# Fitting a minibinder to RsfS

How does a helical protein grip a surface where greasy rings lie among charged side chains and backbone polar groups? It has to cover the rings while offering partners to the polar atoms it buries. That is the problem at this site on ribosomal silencing factor RsfS from Ignavibacteriota.

Target sequence: MAVTVKKPRTVKGFATLCAQLAAEKLAENIQILDLTKIESAPADYFVICTCQSDTQVRAVAGIVEQGGKEAGSGIPRSEGWDSQWIIIDFFDVVVHIMHHEARDFYKLEKMWSDAEFSILNENSNVVPLKAPTKNSKKSVEIVPEKE

Starting 77-residue minibinder: MSFKKKLIKKAKKKLKEAIDNPMSLRIIIIYALILIQIFDRIDDDDDDDDDDDDELIDLMKEALRQSRAFRKRRRNQ

Predicted starting complex, target first:
Amino acid sequence: MAVTVKKPRTVKGFATLCAQLAAEKLAENIQILDLTKIESAPADYFVICTCQSDTQVRAVAGIVEQGGKEAGSGIPRSEGWDSQWIIIDFFDVVVHIMHHEARDFYKLEKMWSDAEFSILNENSNVVPLKAPTKNSKKSVEIVPEKE
Amino acid sequence: MSFKKKLIKKAKKKLKEAIDNPMSLRIIIIYALILIQIFDRIDDDDDDDDDDDDELIDLMKEALRQSRAFRKRRRNQ
């Protein structure tokens, strides 16, 4: 599905656009974090995605940067172009494009575990990652003892 | 000085510098994440330094606030 770049009316819509642009370059494990209820958050939304190569990291960052500019964000600031972790800073939305090794090492989403997490489904629509569940208890005393 | 204690000291220093000069959001997040991983991986056999933990959390929050304020001013220019 081709992503049509049109000017989003909301910050959440802009974060969604960034996620869709990353998906167009085949980024994986794309998460949208709603930080609007978190004190001291550096932005309203994070978009975090995973790439399999350094070349893909730069390609995804390029399409996100260009697509965000075309959608009316102005010129974003960016960091980390010579690394496995590029940040594209649209102020209200910050996009993290990470090589899978960096994603696994830093576990960026752990710092923001209280955020509301969303993903893109196969139709490129935003859906919640985790719905409340009544049976999410995992209080299992497992002591593997072998004599 | 243990490697973990050296890393905490370096992270505190970097966060204090970022409060005064928050040019890089990436650096602030890197050191905050390192600290979170250190606290998650350390057995709690050292509980006599609670003030250091509170100071570190406060430093992370202040550095993030200053980063957002700086980025807001930069956006408005």

Every structure and binding outcome here comes from computation, not experiment. Each trial mutates the binder and is compared with the baseline, the best design so far. The binder's second and third helices face the target.

## Trial 1

Evaluate Leu33Ile, Leu64Ala and Arg75Lys together: is the predicted binding better, worse or equivalent?

Result: Far worse. In the baseline, Leu33 rests against target Trp85, Tyr106, Leu108 and Met111, Leu64 against target Pro42 and Trp112, and Arg75 pairs with target Asp92 beside Phe91. The variant cannot be placed reliably on the target, so we have no new contacts to inspect and cannot single out a mutation.

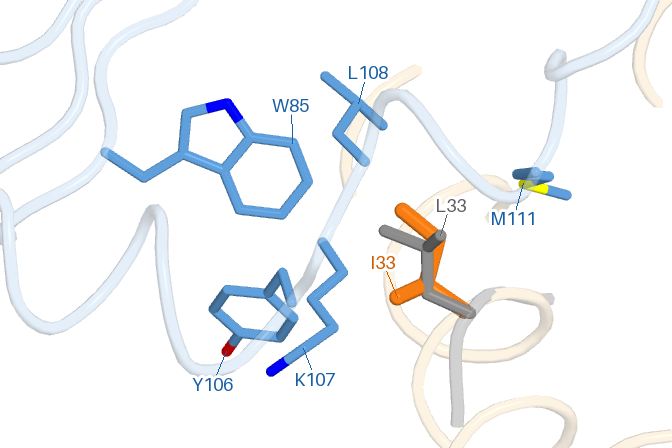
Leu33Ile near target Trp85, Tyr106, Leu108 and Met111, with the old side chain gray, the new one orange and target residues blue. Dashes in these pictures mark polar contacts in a single prediction; only those that persist from model to model count as bonds in the text.

## Trial 2

True or false: Arg68Phe would boost predicted affinity.

Result: False; it falls sharply. In the third helix, Arg68 forms a salt bridge with target Asp44, hydrogen-bonds to the Ala41 backbone and lies against Pro42, Ala43 and Phe91. Phenylalanine can make neither polar interaction, which may be why no dependable binding geometry emerges.

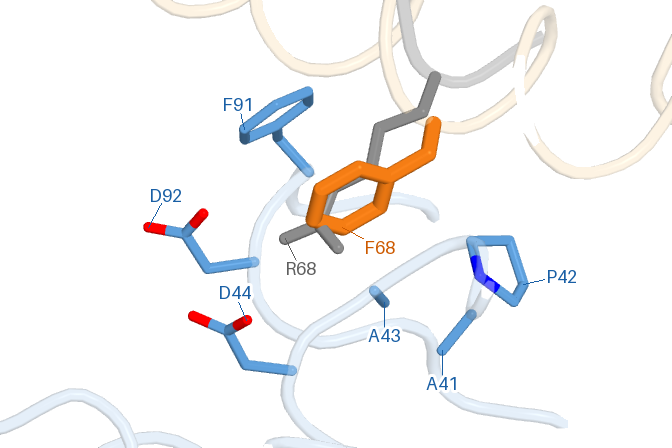
Arg68Phe, laid onto the earlier design's pose, near target Ala41, Pro42, Asp44 and Phe91.

## Trial 3

True or false: Ile27Glu, Ile36Phe and Leu64Phe would cost the binder some predicted binding.

Result: False; it gains a great deal, and all three enter the baseline. Phe36 keeps isoleucine's contact with target Met111 and adds Lys110. Phe64 meets target Pro42 and Trp112, as leucine does, while position 27 only grazes target Glu79 either way. Binder Arg68 gains a salt bridge to target Asp92, while binder Asp40 loses one to target Lys110. The broader rings plausibly cover more nonpolar surface, but the credit belongs to the group.

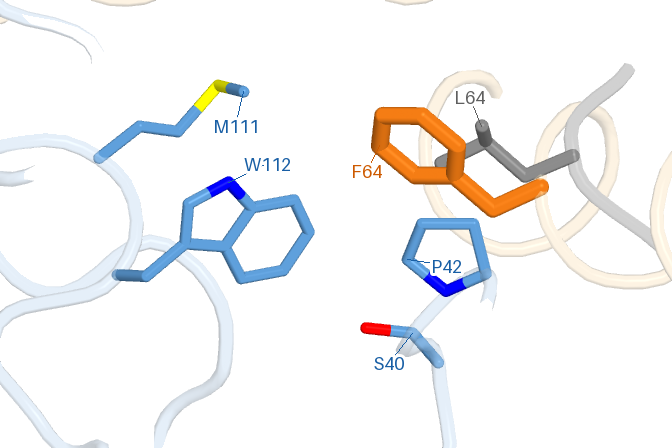
Leu64Phe near target Pro42, Met111 and Trp112.

## Trial 4

True or false: relative to the baseline, Arg26Tyr, Asp43Tyr and Arg75Ala would favor modelled binding.

Result: False; they strongly disfavor it. At the start of the second helix, Tyr26 keeps arginine's hydrogen bonds to target Ser83 and the Trp85 backbone, but loses the backbone bond to Glu79, as does binder Leu25. Ala75 lets go of target Phe91, and loop position 43 makes no lasting contact either way. Either region's losses could contribute.

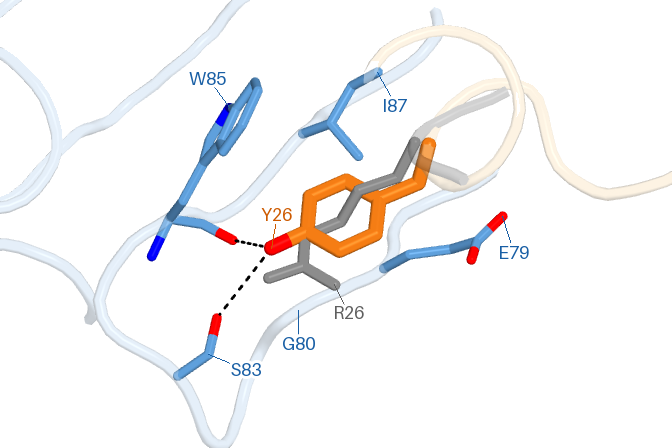
Arg26Tyr near target Glu79, Ser83, Trp85 and Ile87.

## Trial 5

Evaluate Arg74Trp: do we expect a better, worse or equivalent binder?

Result: Equivalent, so the baseline stands. Arg74, late in the third helix, lies against target Arg77, positive beside positive. Tryptophan removes that repulsion but hardly reaches Arg77, so relief and lost contact may cancel.

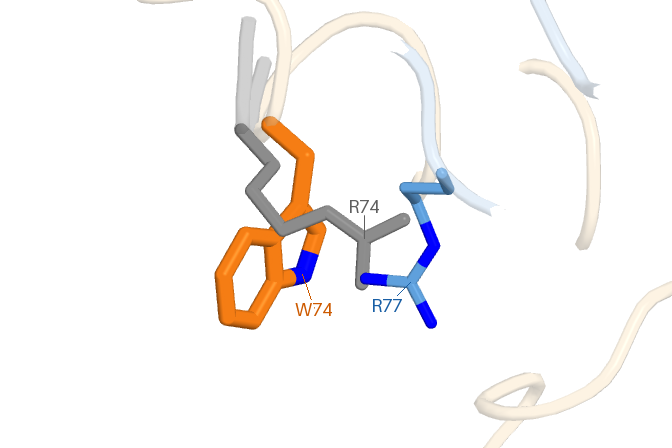
Arg74Trp near target Arg77.

## Trial 6

True or false: Gln37Glu would raise computed affinity.

Result: False; it stays about level, and we keep Gln37. From the second helix, its amide hydrogen-bonds to the backbone of target Tyr106. Glutamate has no side-chain hydrogen to donate and makes no stable contact, suggesting that this bond is dispensable.

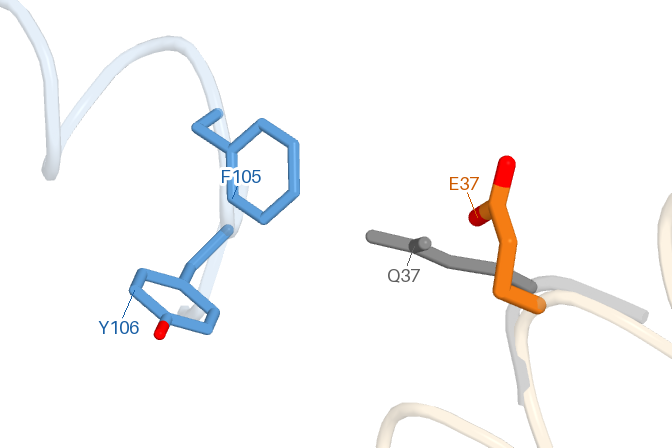
Gln37Glu near target Phe105 and Tyr106.

## Trial 7

True or false: Arg26Ser, Lys61Val and Arg74Gln would cost predicted binding.

Result: True, much is lost. Ser26 reaches only target Glu79, giving up Gly80, Ser83, Trp85 and Ile87. Val61 still touches target Ser40, and Gln74 leaves target Arg77. Shortening position 26 is the likeliest cause, though it is not tested alone.

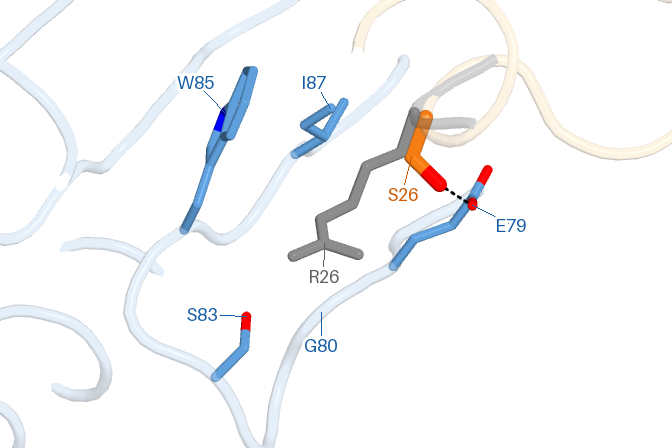
Arg26Ser near target Glu79, Ser83, Trp85 and Ile87.

## Trial 8

True or false: Arg71Lys would favor binding in the model.

Result: False; it disfavors binding. Like arginine, this third-helix lysine pairs with target Asp89 and hydrogen-bonds to the backbones of Pro42 and Phe91. It even adds packing against Phe91, so the contacts do not explain the decline. Perhaps arginine's broad guanidinium group serves several acceptors with better geometry.

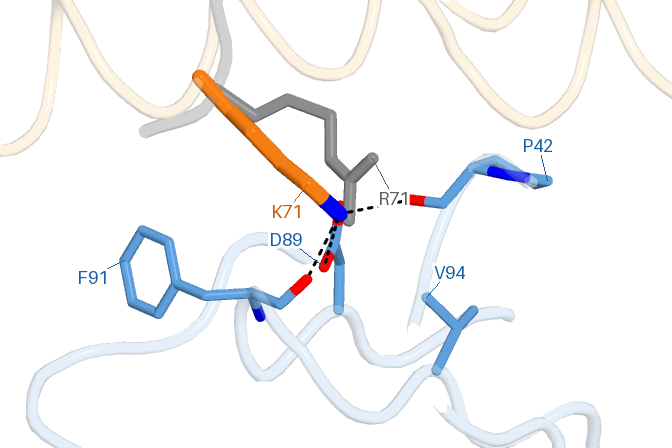
Arg71Lys near target Pro42, Asp89 and Phe91.

## Trial 9

Evaluate Ile30Lys: is the predicted binder better, worse or equivalent?

Result: Better, and Lys30 joins the baseline. From the second helix, isoleucine touches only target Trp85, whereas lysine also reaches Tyr106. Its long carbon chain and terminal positive charge may suit these aromatic rings. Elsewhere, binder Gln37 settles against target Tyr106, and binder Arg74 gains a salt bridge to target Asp89.

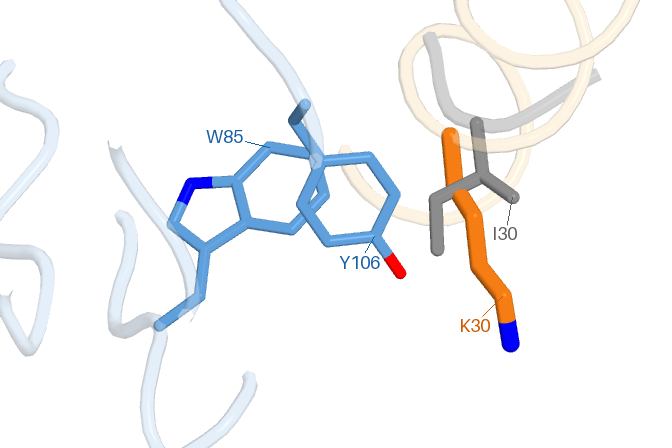
Ile30Lys near target Trp85 and Tyr106.

## Trial 10

True or false: Phe64Val would boost expected affinity.

Result: False; it drops steeply. Phenylalanine spans target Pro42 and Trp112. Valine touches Ala41 and Pro42 but no longer reaches the tryptophan. Being nonpolar is apparently not enough here: the side chain also needs size.

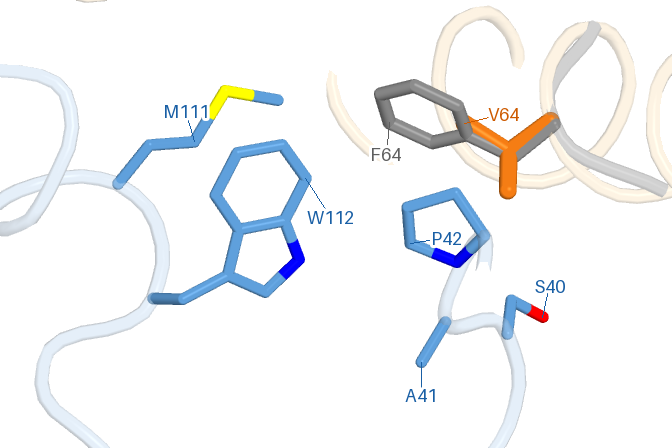
Phe64Val near target Ala41, Pro42 and Trp112.

## Trial 11

True or false: Arg26Tyr on its own would cost modelled binding.

Result: True, binding is lost. Tyrosine still lies against target Glu79, Trp85 and Ile87, but the hydrogen bond to Ser83 disappears, along with the backbone bonds from binder positions 25 and 26 to Glu79. A rigid, uncharged ring seems to fit this partly acidic patch less well.

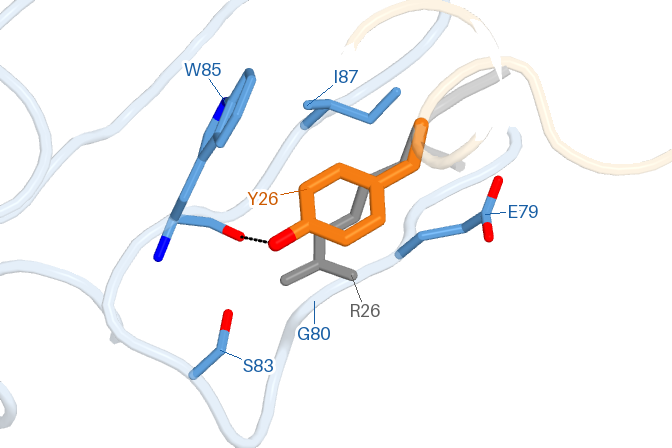
Arg26Tyr near target Glu79, Ser83, Trp85 and Ile87.

## Trial 12

True or false: relative to the baseline, Arg26Lys would favor predicted binding.

Result: False; it is essentially unaffected, and Arg26 stays. Lysine preserves the hydrogen bonds to target Glu79, Ser83 and Trp85, giving up only the contact with Gly80 at this position. Set beside tyrosine and serine, it suggests that a long, flexible, positive side chain is what counts.

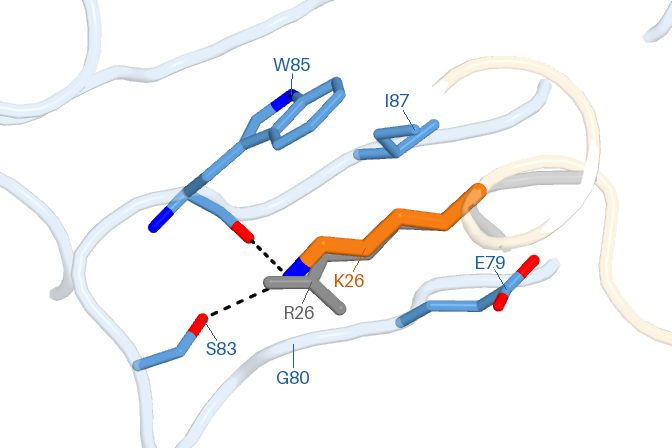
Arg26Lys near target Glu79, Ser83, Trp85 and Ile87.

## Trial 13

Evaluate Ile29Ser, Ile57Lys and Arg74Trp: is computed binding better, worse or equivalent?

Result: Worse. Ser29 still touches target Trp85, but offers it less nonpolar surface, and binder Lys30 slips off that ring. Position 57 has no persistent target contact before or after. Trp74 rests on target Arg77 but forfeits the salt bridge to Asp89. Poorer coverage of Trp85 is a plausible cause, but remains unproven.

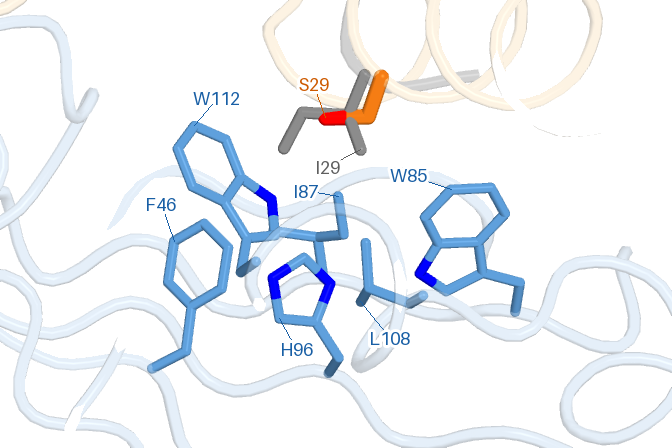
Ile29Ser near target Trp85, Ile87 and Leu108.

## Trial 14

True or false: Arg68Gln would boost predicted affinity.

Result: False; it goes down. Glutamine only brushes target Ala41 and Pro42, losing the backbone hydrogen bond, the Asp44 salt bridge and the packing against Ala43 and Phe91. Polarity without arginine's reach and charge appears insufficient.

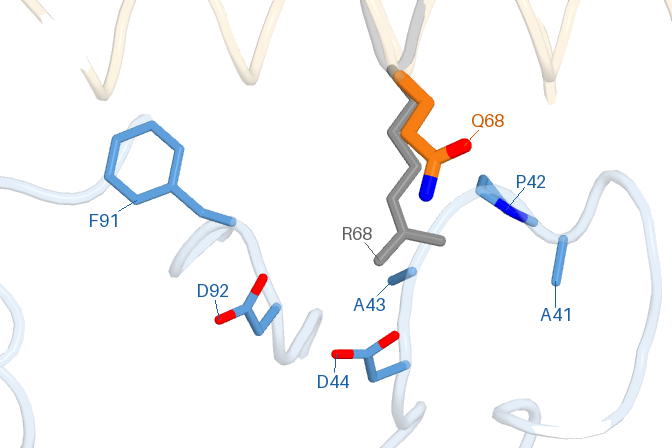
Arg68Gln near target Ala41, Pro42, Asp44 and Phe91.

## Trial 15

True or false: Phe36His, Asp53Glu and Arg68Tyr would cost the binder expected binding.

Result: True, it weakens. His36 keeps target Met111 but loses Lys110, and position 53 remains without a regular partner. Tyr68 hydrogen-bonds to target Asp44 and Asp92, yet lacks the salt bridge and the bond to Ala41. This fits a preference for arginine, although His36 may share the blame.

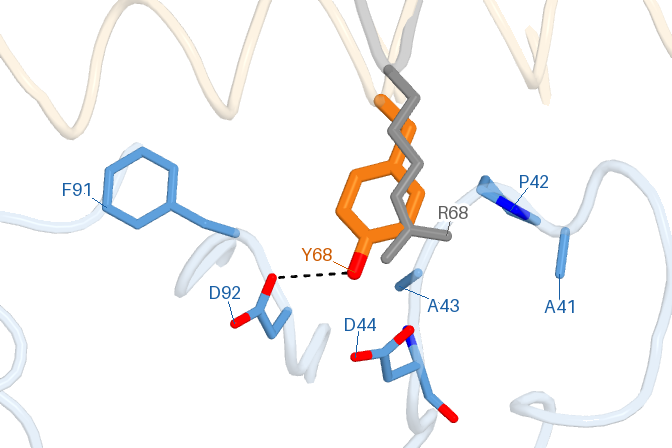
Arg68Tyr near target Pro42, Ala43, Asp44 and Asp92.

## Trial 16

True or false: Leu33Ala would favor computed binding.

Result: False; binding is about unchanged, and Leu33 stays. Alanine keeps target Met111 but gives up Tyr106 and Leu108. Binder Ile29 now reaches target Leu108, which may compensate. A well-surrounded residue need not be essential.

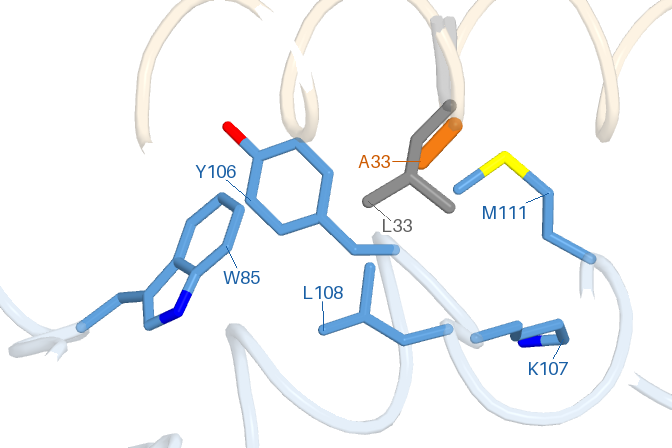
Leu33Ala near target Tyr106, Leu108 and Met111.

## What does this target want?

The best design is the one from trial 9. It carries Ile27Glu, Ile30Lys, Ile36Phe and Leu64Phe, and is predicted to bind far better than the start, with a confidently modelled interface.

Final sequence: MSFKKKLIKKAKKKLKEAIDNPMSLREIIKYALILFQIFDRIDDDDDDDDDDDDELIDLMKEAFRQSRAFRKRRRNQ

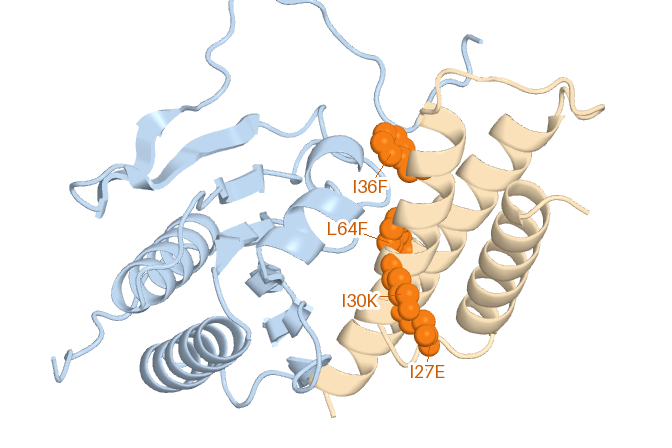
The final complex, with the target pale blue, the binder pale orange and side chains that differ from the start as orange spheres.

On the binder's second helix, the predictions favor arginine or lysine at 26, reaching target Glu79, Ser83 and Trp85, and lysine at 30, across target Trp85 and Tyr106. Nonpolar Ile29 and Phe36 look worth keeping, though neither is tested alone. On the third helix, they favor a large nonpolar residue such as phenylalanine at 64, against target Pro42 and Trp112, and arginines at 68 and 71, engaging target Asp44, Asp89 and nearby backbone.

Binder positions 33, 37 and 74 each tolerate a substitution. The predictions argue against tyrosine and probably serine at 26, a small side chain at 64, an uncharged one at 68, and even the conservative swap to lysine at 71.